# Redesigning a minibinder for a Streptomyces O-methyltransferase

Our target was an O-methyltransferase from Streptomyces: MDDSPLRHPAVAATIRARNAVLGFNGSCQDRTGALLRTLAALKPGGRLLELGTGTGAGTAWILDGMSPDARLVTVEQDPELAAVAGDLFRSDPRVELVVDDLQRWLPHQRTQTFDFVFVDCRLAKQRHEAVLSLLRPGAVYVADDLHPGSGWGAQDVVARDEYLATLAADPRLRPTLLGWSSGLVVAAVDGHG

Our starting minibinder, and first reference, was: MRLRVGYRPYDYTIDFNDYGPDVTDLKIRRDEEEDHIYIQFKKDGKTYRIIFKDGEQTLKEVD

Every structure and binding effect here was predicted by computation, not measured in a laboratory.

## M to Q at position 1

We began with M to Q at binder position 1, and predicted binding became far looser. From its loop, M1 had rested against the target's G86, F89, R90, V95 and L97, with backbone hydrogen bonds to R90 and D92. Glutamine lost L97 and the D92 bond. Its polar tip probably suited this largely greasy patch poorly, and we kept methionine.

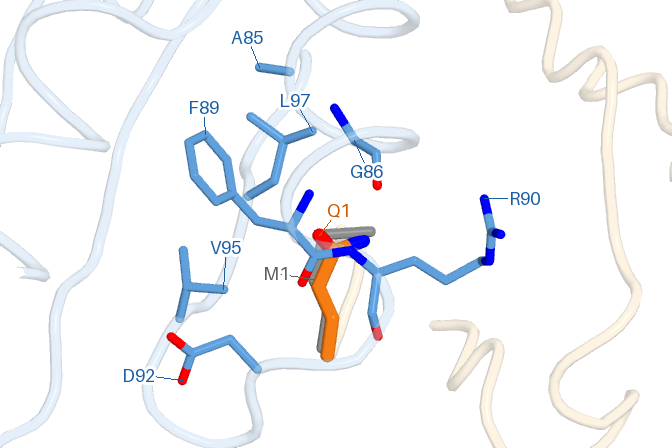
M to Q at position 1 near target F89, R90, V95 and L97, with the old side chain gray, the new one orange and target residues blue. In every panel, a dashed line is a polar contact in that particular model; some don't hold up in repeat predictions, and the text doesn't count them.

## L to I at position 26

Next to the reference, L to I at position 26 was predicted to bind about equally well. The binder's loop leucine had lain on the target's helical G86 and D87. Isoleucine, branching closer to the backbone, traded G86 for R90 and gained a backbone hydrogen bond to D87. The trade seemed even, and the reference stood.

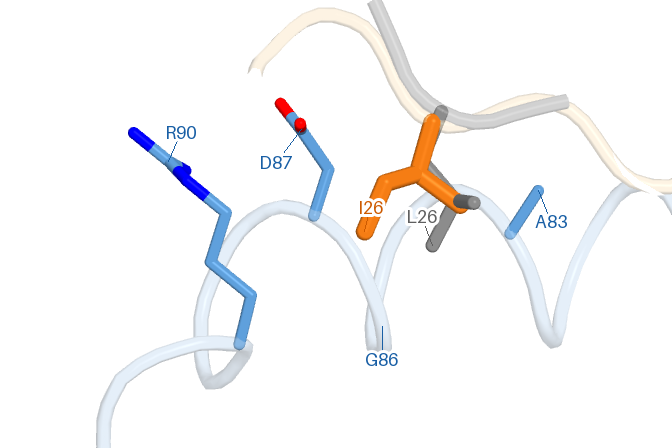
L to I at position 26, beside target G86, D87 and R90.

## M to F at position 1, T to E at 24, I to F at 28

Together, these mutations sharply reduced predicted affinity and were dropped. The binder's F1 kept methionine's packing partners but lost its backbone hydrogen bonds, while E24 only grazed target D87. In the binder's third strand, I28 had covered the target's helical P79, A82 and A83, and phenylalanine exchanged A82 for V99. Binder R30 also lost its hydrogen bond to the target's Q77 backbone. Rigid rings may have fitted badly, but we could not single out one mutation.

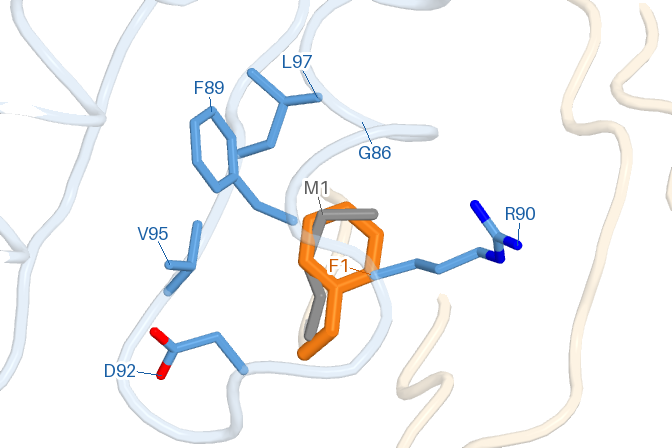
M to F at position 1, among target F89, R90, D92, V95 and L97.

## R to Y at position 30

With R to Y at position 30, the binder was predicted to hold on much as before. This third-strand arginine had touched target P79 and hydrogen-bonded to the Q77 backbone, whereas tyrosine made no lasting contact. Those interactions apparently mattered little. The reference was unchanged.

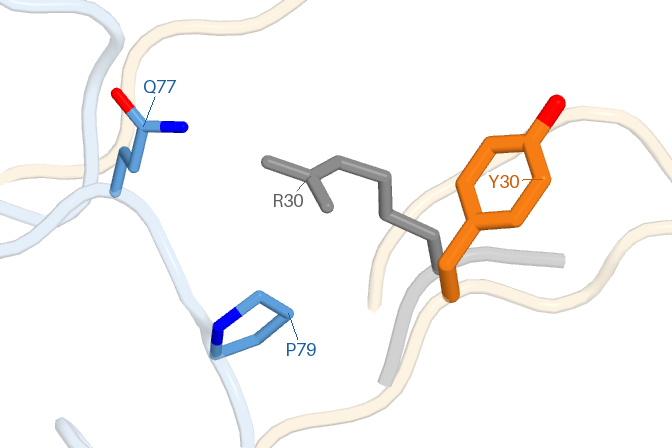
R to Y at position 30, near target Q77 and P79.

## G to R at position 6, Y to H at 10, D to E at 11

This variant roughly matched the reference in predicted binding and was not kept. In the binder's first strand, R6 preserved the backbone bond to target V99 and added a salt bridge to D100, but brought its positive charge near target R104. In the second strand, H10 and E11 lost their predecessors' hydrogen bond and salt bridge to R104, respectively. Gains and losses may have cancelled.

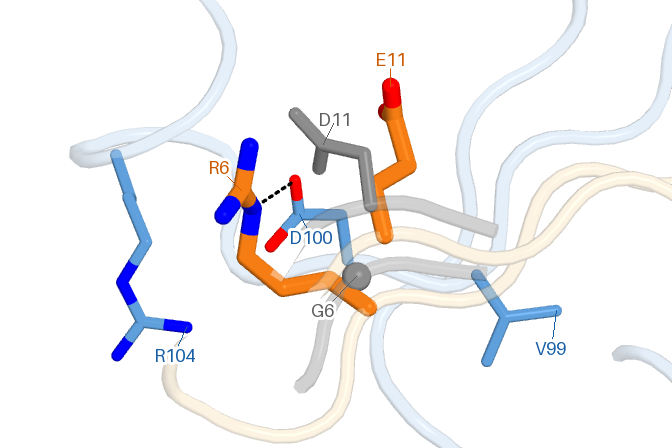
G to R at position 6 and D to E at 11, with target V99, D100 and R104.

## R to S at position 4, R to K at 8, I to W at 28

For the modelled complex, this round was strongly affinity-reducing, and we left it behind. The binder's S4 retained the first strand's backbone bonds to target L97 and V99 and added a hydrogen bond to E96. K8, like the loop arginine before it, only brushed target R104. W28 kept P79 but lost A82 and A83, and binder R30 came away from the target. We suspected tryptophan's bulk, without having isolated it.

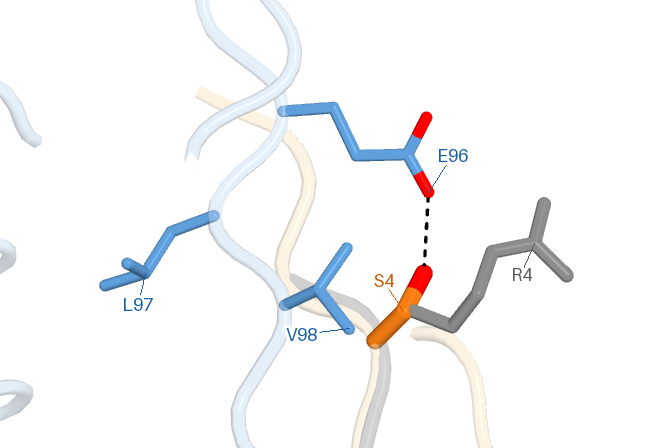
R to S at position 4, beside target E96, L97 and V98.

## P to G at position 9

Once P to G at position 9 was adopted, predicted binding tightened, giving us a new reference. The contacts did not explain it. Both loop residues scarcely reached target R104, and hydrogen bonds from binder Y10 to target R104 and binder R30 to target Q77 disappeared. Perhaps glycine's flexibility let the loop settle more comfortably.

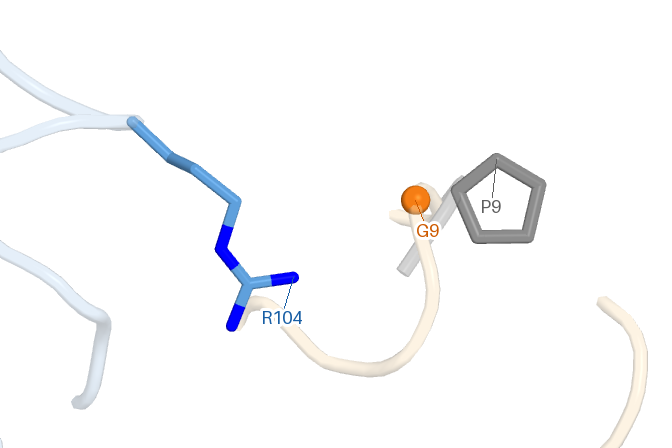
P to G at position 9, near target R104.

## L to R at position 3

Against that reference, L to R at position 3 was predicted to bind far worse. The binder's first-strand leucine had packed against target L97, and with arginine no reliable bound arrangement emerged. A long, charged side chain probably could not replace that nonpolar contact, so leucine stayed.

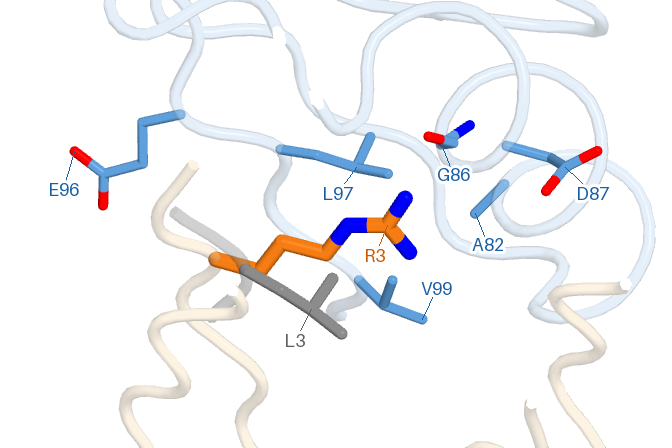
L to R at position 3, laid onto the earlier design's pose, with target A82, G86, L97 and V99.

## R to W at position 2, R to V at 4, T to S at 24

These mutations were about neutral for predicted affinity and were not carried forward. The binder's W2 and V4 preserved the backbone hydrogen bonds to target V95, L97 and V99, and lay against E96 and, for V4, V98. S24 remained marginal to the interface. Removing both arginines without apparent cost suggested that strand pairing mattered more here than charge.

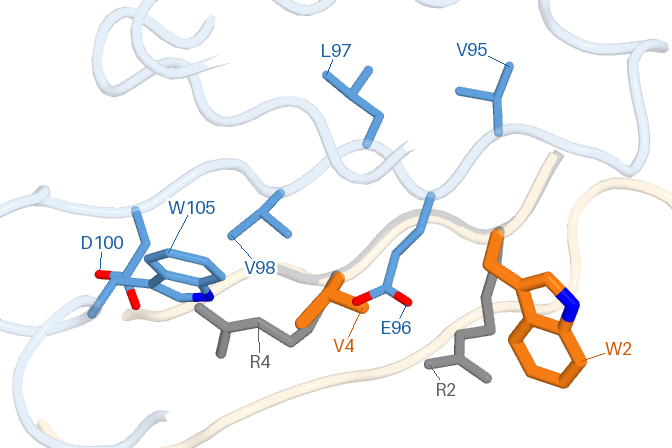
R to W at position 2 and R to V at 4, along target V95 through V98.

## R to Y at position 2, L to Y at 3, I to Y at 28

With these tyrosines, the binder was expected to bind far more loosely, and we discarded them. No trustworthy complex emerged, so we could not read new contacts. Position 2 had already accepted a large ring, which pointed, tentatively, to the loss of the binder's L3 against target L97 or I28 against the target helix.

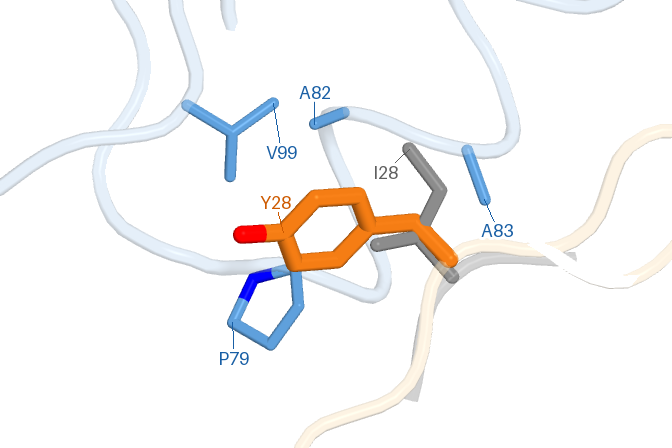
I to Y at position 28, with target P79, A82, A83 and V99.

## R to F at position 4, V to M at 5, L to I at 26

Compared with the reference, this variant had worse predicted binding and was set aside. The binder's F4 kept its backbone bonds and reached target W105, M5 packed on V99 where valine had only skimmed it, and I26 again traded G86 for R90. Binder R2 lost its packing on target E96. The contacts offered no clear explanation, and extra nonpolar contact was evidently not enough.

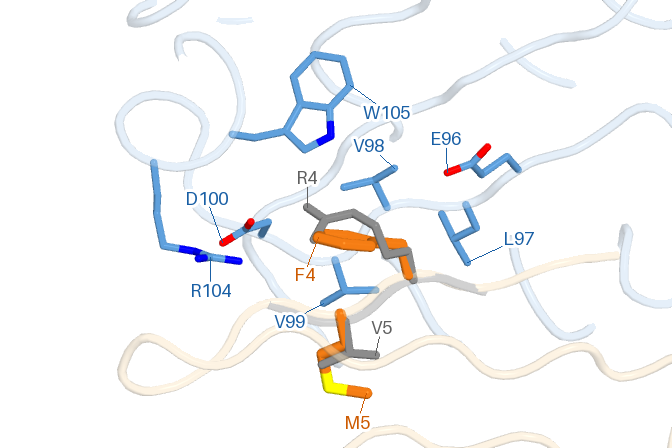
R to F at position 4 and V to M at 5, near target V98, V99 and W105.

## G to Y at position 6, L to I at 26, R to P at 30

This combination enhanced predicted affinity and became the reference. The binder's Y6 kept the backbone bond to target V99 and laid its side chain against D100 and R104. I26 made its familiar shift toward R90, P30 touched target P79, and binder V5 now packed on V99. Tyrosine plausibly helped by covering that charged pair without adding a charge, though it was never tested alone.

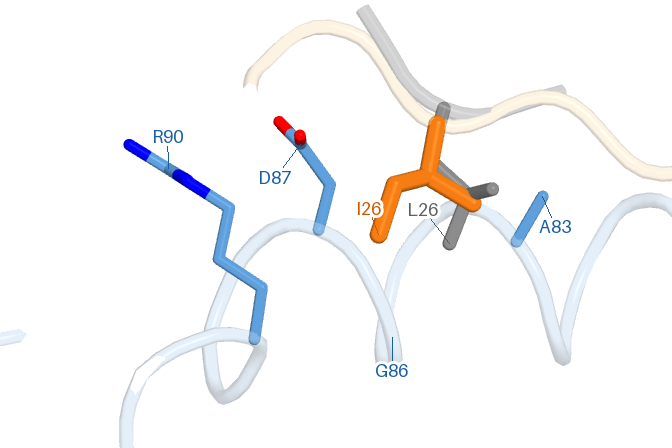
L to I at position 26, with target A83, G86, D87 and R90.

## F to M at position 16, I to V at 39, D to S at 63

After these mutations, modelled binding was tighter, and we carried them all forward. The contacts left this unexplained. The binder's loop residue 16 hardly met target R90 before or after, while position 39, in the fourth strand, and terminal position 63 made no steady contact. Binder N17 and P30 even lost their packing on target P93 and P79, respectively. The benefit may have arisen within the binder itself.

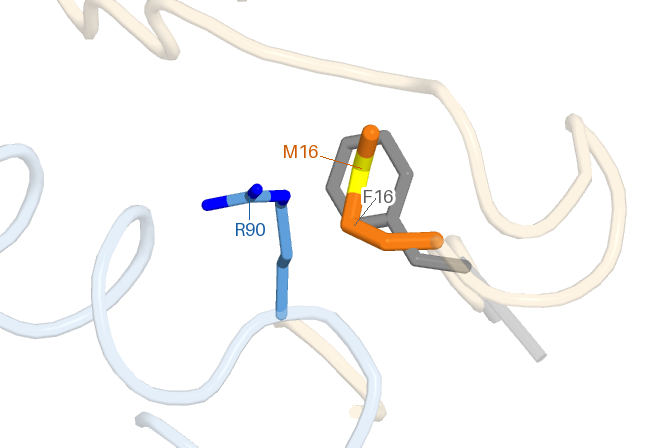
F to M at position 16, near target R90.

## L to V at position 3, R to H at 4, I to K at 28

Beside the reference, this variant was predicted to bind much worse, and it was dropped. The binder's V3 still touched target L97, and H4 replaced arginine's salt bridge to E96 with a hydrogen bond. K28 lost hold of P79, A82 and A83, and binder D25 and I26 lost their backbone bonds to target D87. Lysine on a nonpolar helix face was a plausible cause, though the other mutations may have contributed.

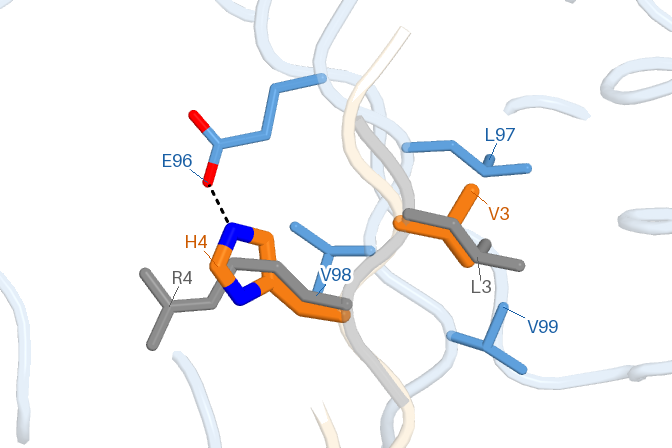
L to V at position 3 and R to H at 4, along target E96 through V99.

## I to F at position 26

For predicted affinity, I to F at position 26 was essentially neutral. The ring kept target D87 and exchanged R90 for A83 and G86. Binder P30 regained target P79, while binder D25 lost its backbone bond to D87. This site seemed to accept several hydrophobic shapes, and isoleucine stayed.

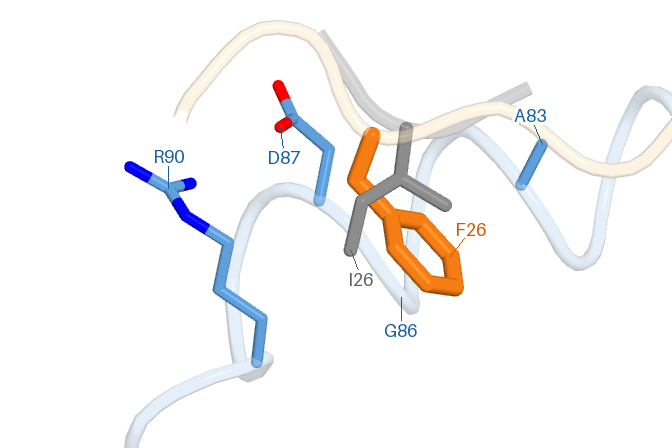
I to F at position 26, beside target A83, G86, D87 and R90.

## What the predictions favored

The best design combined Y6, G9, M16, I26, P30, V39 and S63. It had a confidently modelled interface and was predicted to bind far better than the start.

Its sequence was: MRLRVYYRGYDYTIDMNDYGPDVTDIKIRPDEEEDHIYVQFKKDGKTYRIIFKDGEQTLKEVS

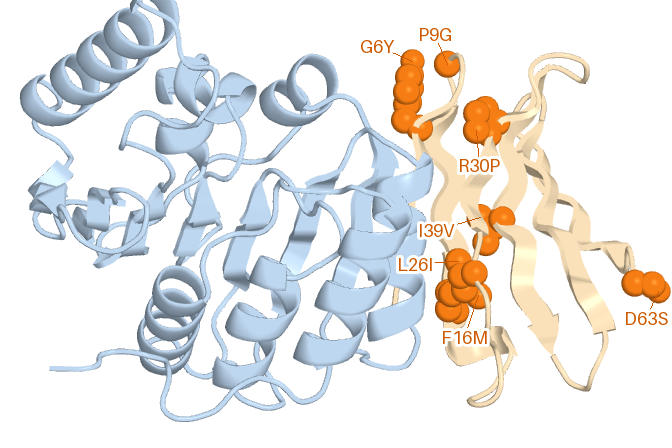
The final complex, with the target pale blue, the binder pale orange and side chains that differ from the start as orange spheres.

So what did this target want? The predictions favored a binder strand paired through positions 2, 4 and 6 with the backbone of target V95, L97 and V99. Around it, they favored nonpolar side chains without rings: methionine at binder position 1 near target F89 and V95, leucine at 3 against L97, and isoleucine at 28 on P79, A82 and A83. Every variant altering one of these fared far worse, although position 28 was never changed alone.

Binder positions 2, 4 and 30 were more forgiving, and 26 accepted leucine, isoleucine or phenylalanine. Tyrosine at 6, over target D100 and R104, belonged to a favored combination, and glycine at 9 helped by itself. The predictions argued against polar, charged or aromatic replacements at 1, 3 and 28, and against assuming that more contacts meant tighter binding.